# Shaping a minibinder for a Rhizobium DUF4325 protein

An arginine sits in a loop of the target, a DUF4325 domain-containing protein from an unclassified Rhizobium. It offers a binder both a positive charge to pair with and a long side chain to lie against. The binder here has 88 residues, and the target sequence may cover just one domain of its protein.

Target: MVKKISILDITGTPIWVSAADGQKVFDAISAALLAGEKVTLSFKGRERVITAFLNVVIGQLYAGRIPEEALANDLTYVDLGDGDQAKIDLVVENAKRYFAARTPAIS

Starting binder: SPPVEVEAAEILPDPARGEYVADLVARIDGRRYSGEARVARRDVEAETVRFPVAVRSADGRTALLEAVFRRSPMQGEFRLERARRLAR

Computed backbone of the complex, before any changes:
Amino acid sequence: MVKKISILDITGTPIWVSAADGQKVFDAISAALLAGEKVTLSFKGRERVITAFLNVVIGQLYAGRIPEEALANDLTYVDLGDGDQAKIDLVVENAKRYFAARTPAIS
Amino acid sequence: SPPVEVEAAEILPDPARGEYVADLVARIDGRRYSGEARVARRDVEAETVRFPVAVRSADGRTALLEAVFRRSPMQGEFRLERARRLAR
Repeated sequence: MVKKISILDITGTPIWVSAADGQKVFDAISAALLAGEKVTLSFKGRERVITAFLNVVIGQLYAGRIPEEALANDLTYVDLGDGDQAKIDLVVENAKRYFAARTPAIS
Repeated sequence: SPPVEVEAAEILPDPARGEYVADLVARIDGRRYSGEARVARRDVEAETVRFPVAVRSADGRTALLEAVFRRSPMQGEFRLERARRLAR
């Protein structure tokens, strides 16, 4: 099952800067991924986005509750505007580094 | 002039273009404005970056703000120090 989640539909604004709004989007994504669904996250209608918002929406996904295989294979970003992929890549790369540093390295 | 209440600000490098890109969201008299500005990286050699940002509201009003970003000593990231309106 593929679930399309629209950031604009959840936030109600094309300006994506609120941590509270970011948490709502994160909750929708994480619930779907934990239920075994594939998620398509749509950036349709974005006027402005900052990485602090994306840290709440996307960065938090890497905190360890969701298998990294699901994040790699079951989460897709669509309707990206100029600069959006670069911000996503930065947020994901930083989140992986951040949470790896907090995870015990001993196998 | 009415005070500028900053809701969100960030400045990030764009190495492909040799620039920094700033994004700013602010309220002036309760109305939300947003905009972006680009600054060449070679013009950013000190701890502080100062530049104008043209911002626009959803209903098409405009303002020109001066944004001042300072490099954070802990992480090397730029953080907004202040924003103020340049024109009335």

Every structure and effect described here comes from a computer model, and none is measured.

That arginine is target R48. In the starting complex, binder D23 and E36 form salt bridges with it, and D23 also pairs with target K87. Binder E10 rests against target I50 and T51, hydrogen bonds to T51, including its backbone, and pairs with K87. Binder A8 lies against target V17, binder L12 against target L90, and binder V25 and R32 against target I15. R32 also hydrogen bonds to target T13.

Mutations always refer to the binder. Each design is built on and compared with the reference, the best design so far, beginning with the starting binder.

## The face opposite R48 and the surrounding scaffold

What does P2E+R17P+G18F+D23R do?

Prediction: The modelled interface deteriorates sharply, and the binder has no reliable placement. Loop residues P2 and R17, and G18 in strand 2, have no lasting target contact in the reference. D23R, also in strand 2, puts a positive charge where an acid pairs with target R48 and K87. Repulsion is a plausible cause, though the accompanying mutations could also distort the binder.

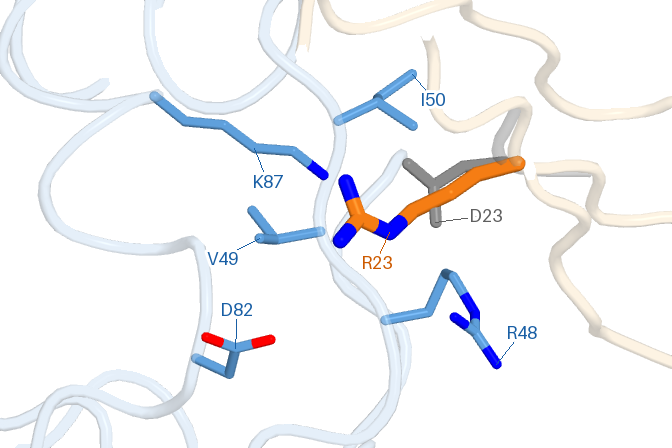
D23R overlaid on the reference pose near target R48, D82 and K87, with the old side chain gray, the new one orange and target residues blue. The close-ups each come from a single predicted structure, whose polar contacts are dashed; a bond that most other predictions lack is treated as absent in the text.

How does E36W fare?

Prediction: It is computed to be highly unfavorable, leaving no dependable model of the complex. Tryptophan cannot make the salt bridge that E36, in strand 3, forms with target R48. The lost charge, the added bulk or both may be responsible.

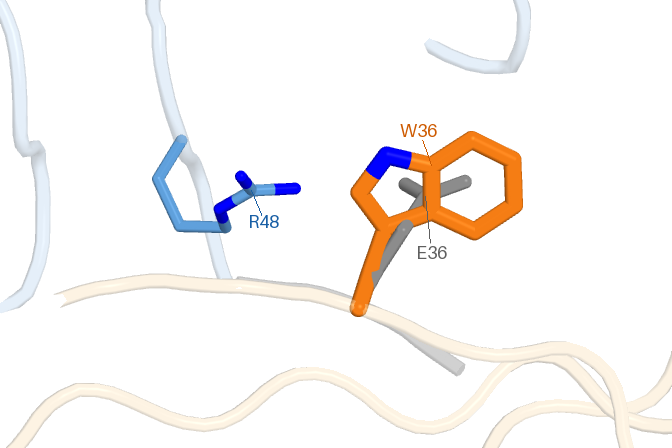
E36W overlaid on the reference pose beside target R48.

What follows from R17H?

Prediction: Modelled binding is essentially unchanged, and the reference stays. Neither arginine nor histidine holds a steady target contact from this loop, which fits the neutral result.

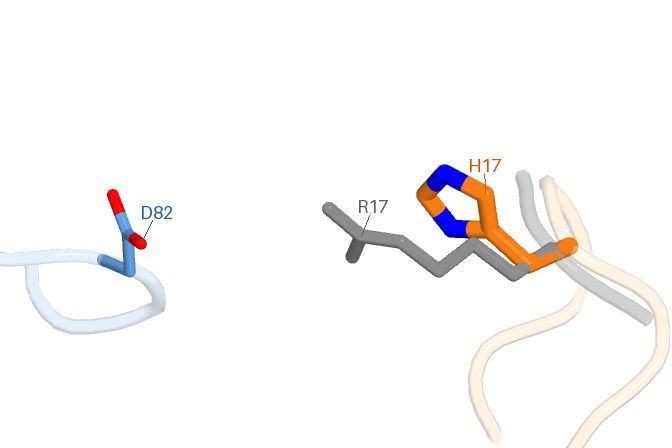
R17H shown with target D82.

What is the effect of Q75R+F78W?

Prediction: A large predicted loss follows, and the binder's position becomes uncertain. Neither Q75 in a loop nor F78 in strand 6 steadily touches the target, so contacts do not explain it. The larger ring at 78 might disturb the binder's own packing, but the pair does not separate the mutations.

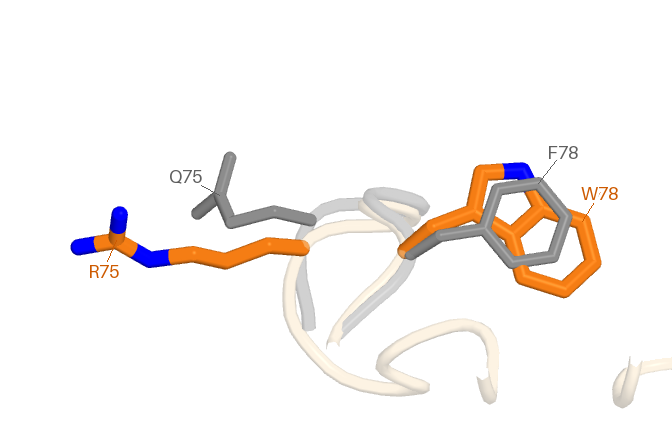
Q75R+F78W overlaid on the reference pose, with no target residue near enough to draw.

## Around target T51 and D82

How does E10D+E36R compare?

Prediction: It underperforms in silico. In strand 1, D10 keeps the glutamate's contacts with target I50, T51 and K87. R36 gives up the salt bridge to target R48, gaining one to target D82 along with a hydrogen bond to its backbone, but it also sits near the like charges of R48 and K87. Binder A8 picks up target I50. The new contacts bring no net benefit, and either mutation could carry the cost.

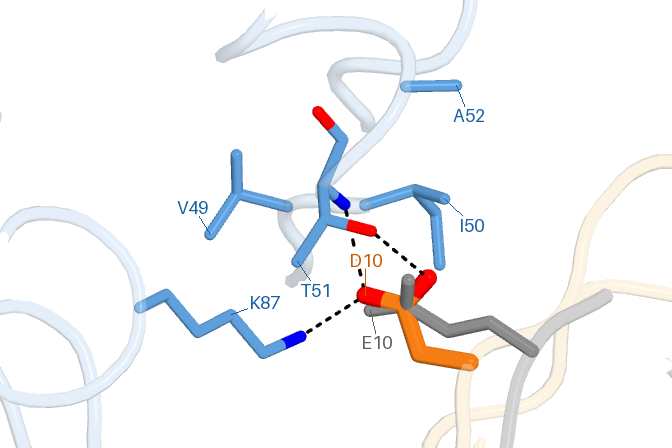
E10D beside target I50, T51 and K87.

What does A16R+V21R+D43A+Q75R do?

Prediction: The modelled interface improves, and this design becomes the reference. None of the replaced residues has a steady target contact. Now R16, in a loop, and R21, in strand 2, form salt bridges with target D82. R21 also hydrogen bonds to the D82 backbone, although it lies near positive target R46, R48 and K87. Binder A8 gains target I50, while loop residues A43 and R75 make no lasting contact. Reaching D82 while keeping the binder's interface acids may explain the gain, but no single mutation can be credited.

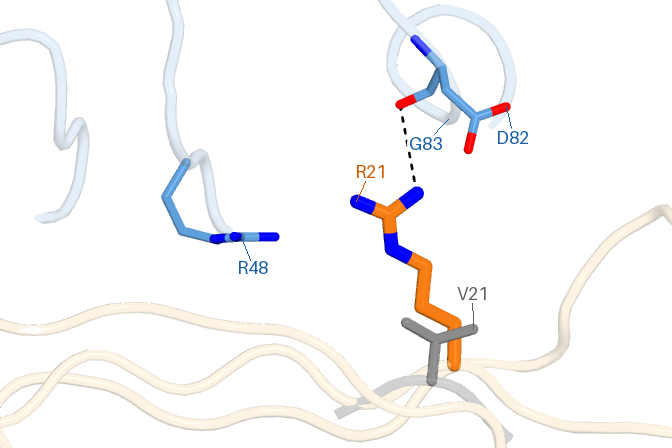
V21R beside target R48, D82 and G83.

How does E10D fare on its own?

Prediction: It is predicted to diminish binding. Aspartate retains the packing on target I50 and T51, the hydrogen bonding to T51 and the salt bridge to K87, and binder V25 gains target I50. These contacts do not account for the loss. A side chain one carbon shorter may make the same interactions with poorer geometry.

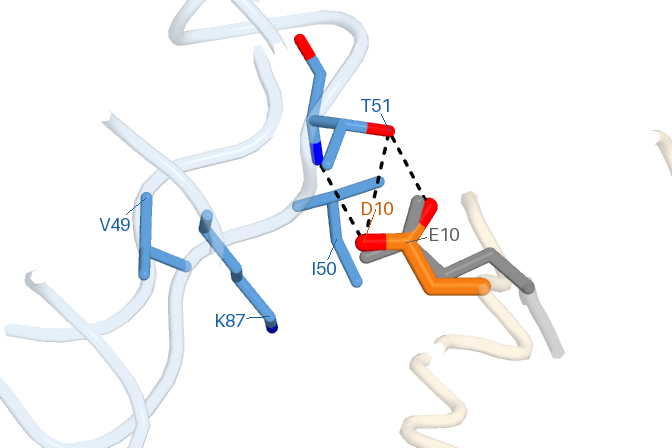
E10D with target V49, I50, T51 and K87.

What follows from R21H+R32F?

Prediction: The pair is computed to be strongly unfavorable, and the model cannot settle on a binding arrangement. Histidine is shorter than R21 and mostly uncharged, so it is a poor salt bridge partner for target D82. In strand 3, phenylalanine could still lie against target I15, but cannot supply R32's hydrogen bond to target T13. Either change may matter.

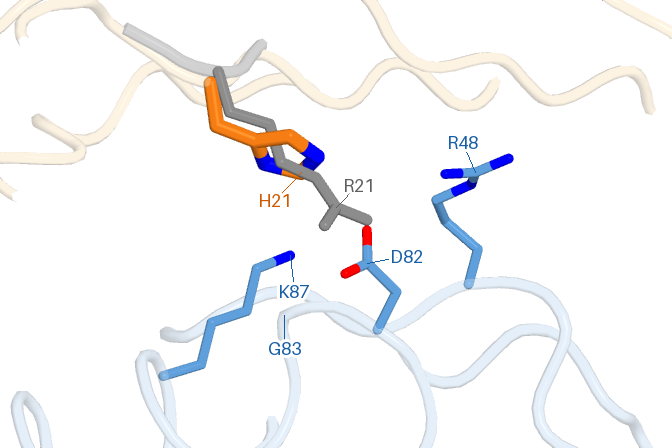
R21H overlaid on the reference pose near target R48, D82, G83 and K87.

What is the effect of R21L+R32A+E36I+R56Y?

Prediction: The design falls far below the reference in silico, with no trustworthy placement. Nonpolar residues replace R21, which pairs with target D82, R32, which meets target T13 and I15, and E36, which pairs with target R48 despite lying near acidic D82. R56 in strand 4 has no steady contact. Removing so much polar pairing at once probably outweighs any relief from like charges.

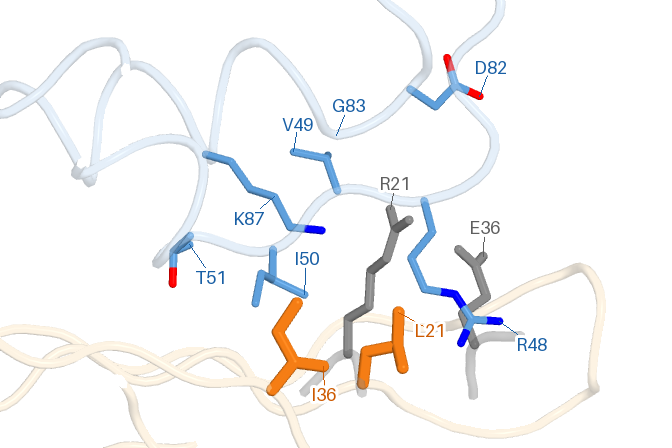
R21L+E36I near target R48, I50, D82 and K87.

How does E10L+S34E compare?

Prediction: The modelled interface deteriorates severely and no longer has a well-defined arrangement. Leucine cannot reproduce E10's side-chain hydrogen bonding to target T51 or its salt bridge to K87. S34, in strand 3, lies against target R48, where glutamate offers a suitable charge but needs more room. Losing E10 is a likely cause, although it is not isolated here.

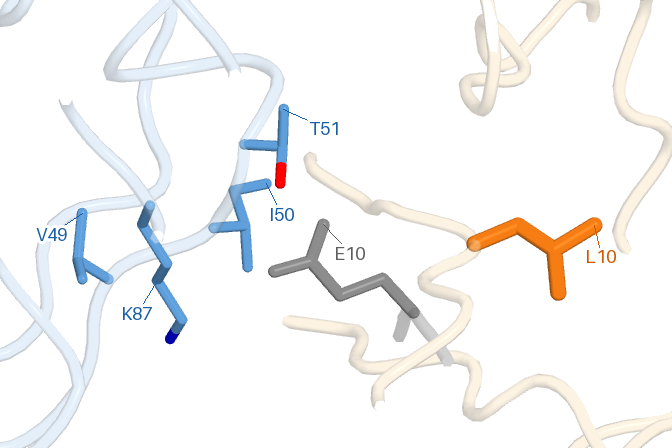
E10L beside target I50, T51 and K87.

## Within and behind the binding strands

What does A26V+R85L do?

Prediction: It outperforms the reference in silico and takes its place. Position 26 in strand 2 and position 85 in strand 6 have no steady target contact before or after, so the interface offers no direct explanation. Valine favors strands more than alanine does, and both mutations add hydrophobic character, which might steady the binder's fold.

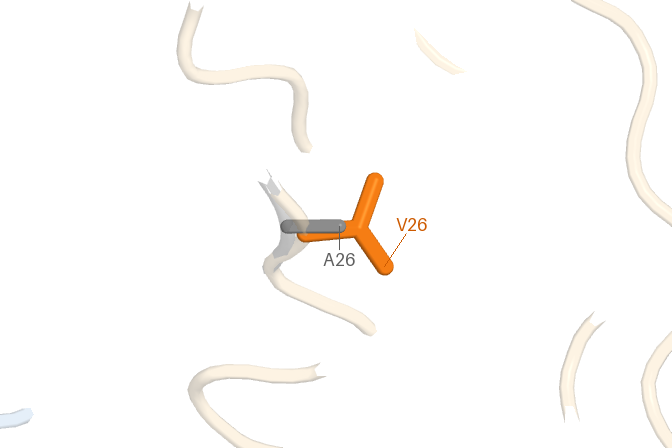
A26V, with no target residue close enough to show.

How does E10W+R32F fare?

Prediction: The predicted loss is large, and the binder finds no convincing position. Tryptophan puts a bulky, neutral ring where E10 fits against target I50 and T51 and pairs with K87. R32, which in this reference simply rests on target I15, also becomes aromatic. Both mutations alter interface residues, and their shares of the loss are unknown.

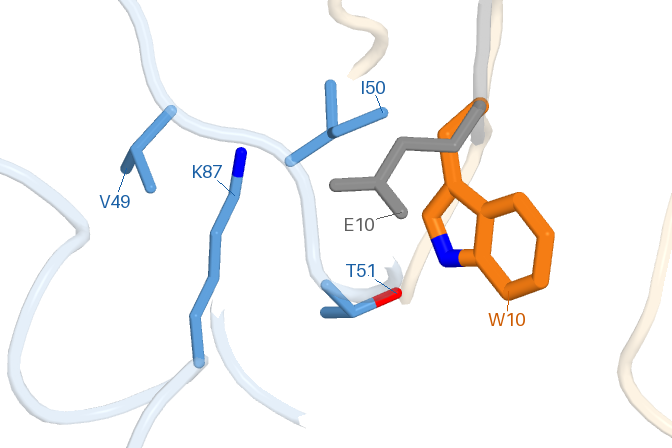
E10W overlaid on the reference pose near target I50, T51 and K87.

What follows from R17Y+G35D?

Prediction: The pair is predicted to diminish binding greatly. G35 in strand 3 only grazes target R48, whereas D35 forms a salt bridge with it. However, binder R17 pairs with target D82 in this reference, and Y17 has no steady contact. Binder R38 also loses its bridge to D82, while R21 is no longer near target R46 and V25 gains target V17. Weaker pairing with D82, or strain from replacing glycine, may outweigh the added salt bridge.

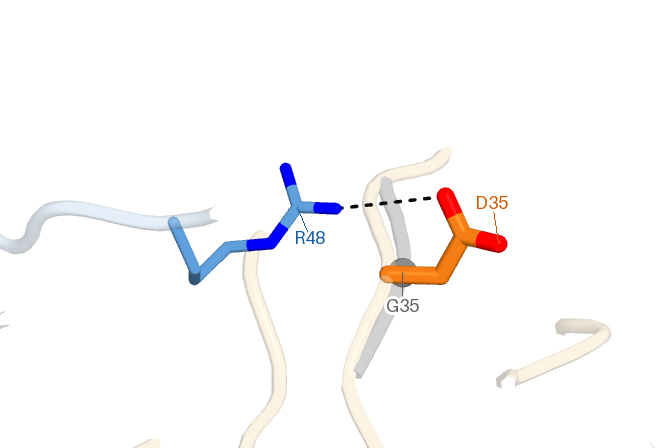
G35D beside target R48.

What is the effect of I11F?

Prediction: It is predicted to boost binding and becomes the reference. Neither side chain steadily touches the target, so any explanation is indirect. Position 11 lies between interface residues E10 and L12 in strand 1, and neighboring side chains in a strand usually point opposite ways. Phenylalanine may therefore support this stretch from behind.

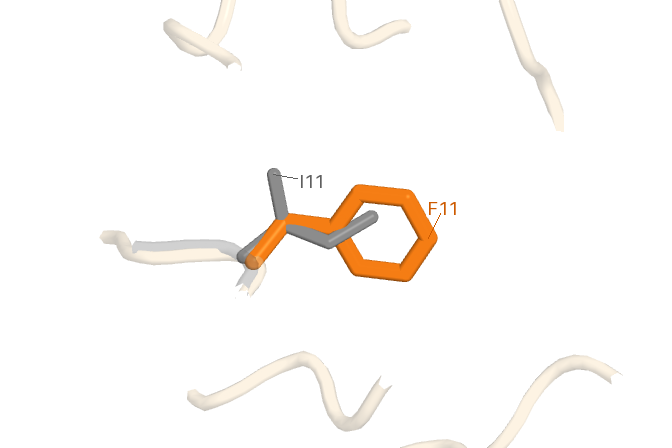
I11F, with no target residue within drawing range.

## Strand 2 and the adjoining strand 1

How does R21Q compare?

Prediction: The modelled interface holds about level, and the reference is kept. Glutamine only brushes target D82, G83 and K87. It gives up the salt bridge and hydrogen bond to D82, but also ends the like-charge approach to target R46, R48 and K87. Binder D14 gains target A86, and V25 gains R48. These effects may cancel, and arginine appears dispensable at 21 in this setting.

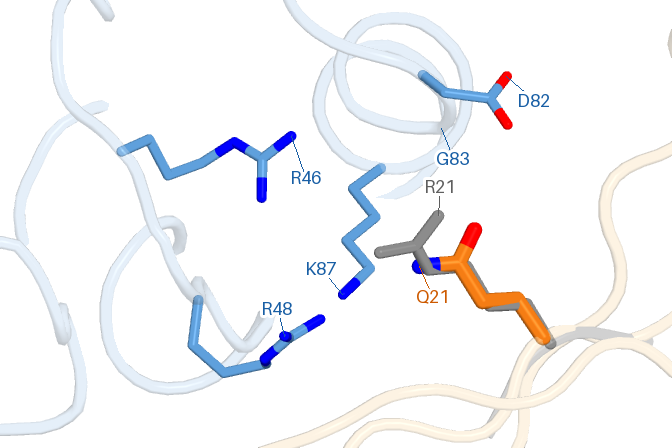
R21Q among target R46, R48, D82, G83 and K87.

What does E7V+E10L do?

Prediction: It underperforms heavily in silico, and the complex cannot be modelled reliably. E7 in strand 1 has only a glancing contact with target V17, whereas E10 engages target I50, T51 and K87. Every design with a hydrophobic residue at 10 fares badly, which suggests that its polar contacts matter, though each carries another mutation too.

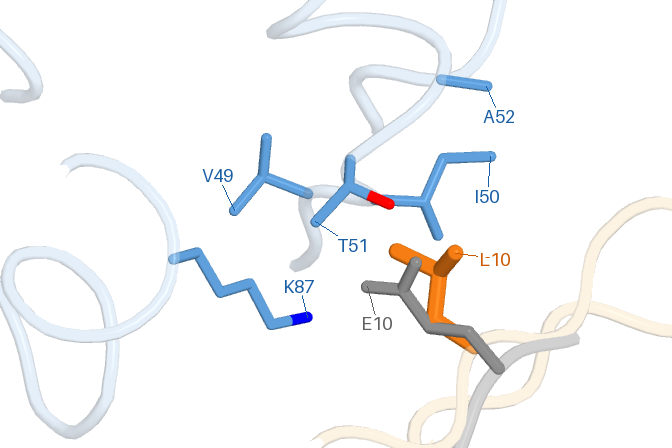
E10L overlaid on the reference pose near target I50, T51 and K87.

How does R21N+V25E fare?

Prediction: It is computed to be very unfavorable, with no dependable placement on the target. Asparagine removes R21's salt bridge to target D82, and glutamate puts a charge where V25 rests on hydrophobic target I15. Since glutamine is tolerated at 21, V25E is the likelier cause, although the shorter asparagine is not tested alone.

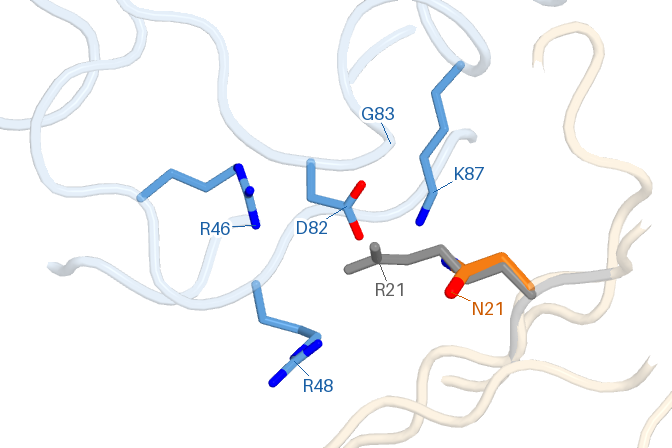
R21N overlaid on the reference pose near target R46, R48, D82 and K87.

## The complete interface

The best design carries I11F+A16R+V21R+A26V+D43A+Q75R+R85L. It shows a large predicted gain over the starting binder, and its interface is modelled with confidence.

Final binder: SPPVEVEAAEFLPDPRRGEYRADLVVRIDGRRYSGEARVARRAVEAETVRFPVAVRSADGRTALLEAVFRRSPMRGEFRLERARLLAR

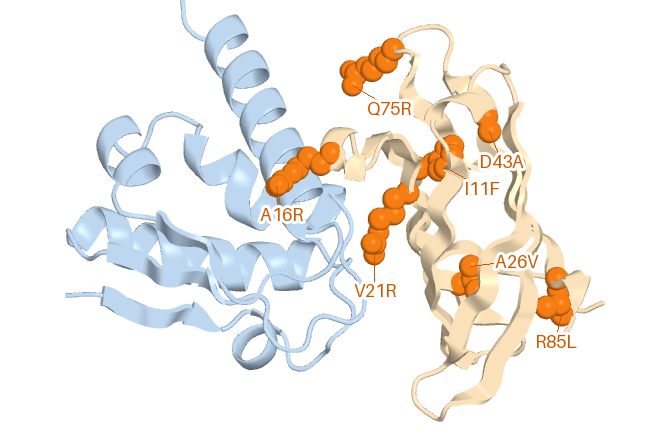
The whole final complex, with the target pale blue, the binder pale orange and side chains that differ from the start as orange spheres.

The predictions favor a binder that matches the target's mixed charges. Glutamate at binder position 10 meets target I50, T51 and K87, and even aspartate serves less well. Acids at 23 and 36 pair with target R48, with D23 also reaching K87. Target D82 takes positive partners, which in the final model are binder R17, R21 and R38 rather than R16. Glutamine does about as well at 21.

Around these charges, the favored design keeps nonpolar packing: binder A8 on target V17 and I50, L12 on T51 and L90, and V25 on I15. Binder R32 also lies against I15, and the small S34 against R48. Away from the target, the predictions favor F11 and the pair V26 and L85, perhaps as support for the fold.

They disfavor tryptophan at 36 and, with less certainty because the mutations come in groups, hydrophobic residues at 10, positive charge at 23 or 36, an acid at 25, and phenylalanine or alanine at 32. A new salt bridge is no guarantee of a predicted gain when existing pairings are lost along with it.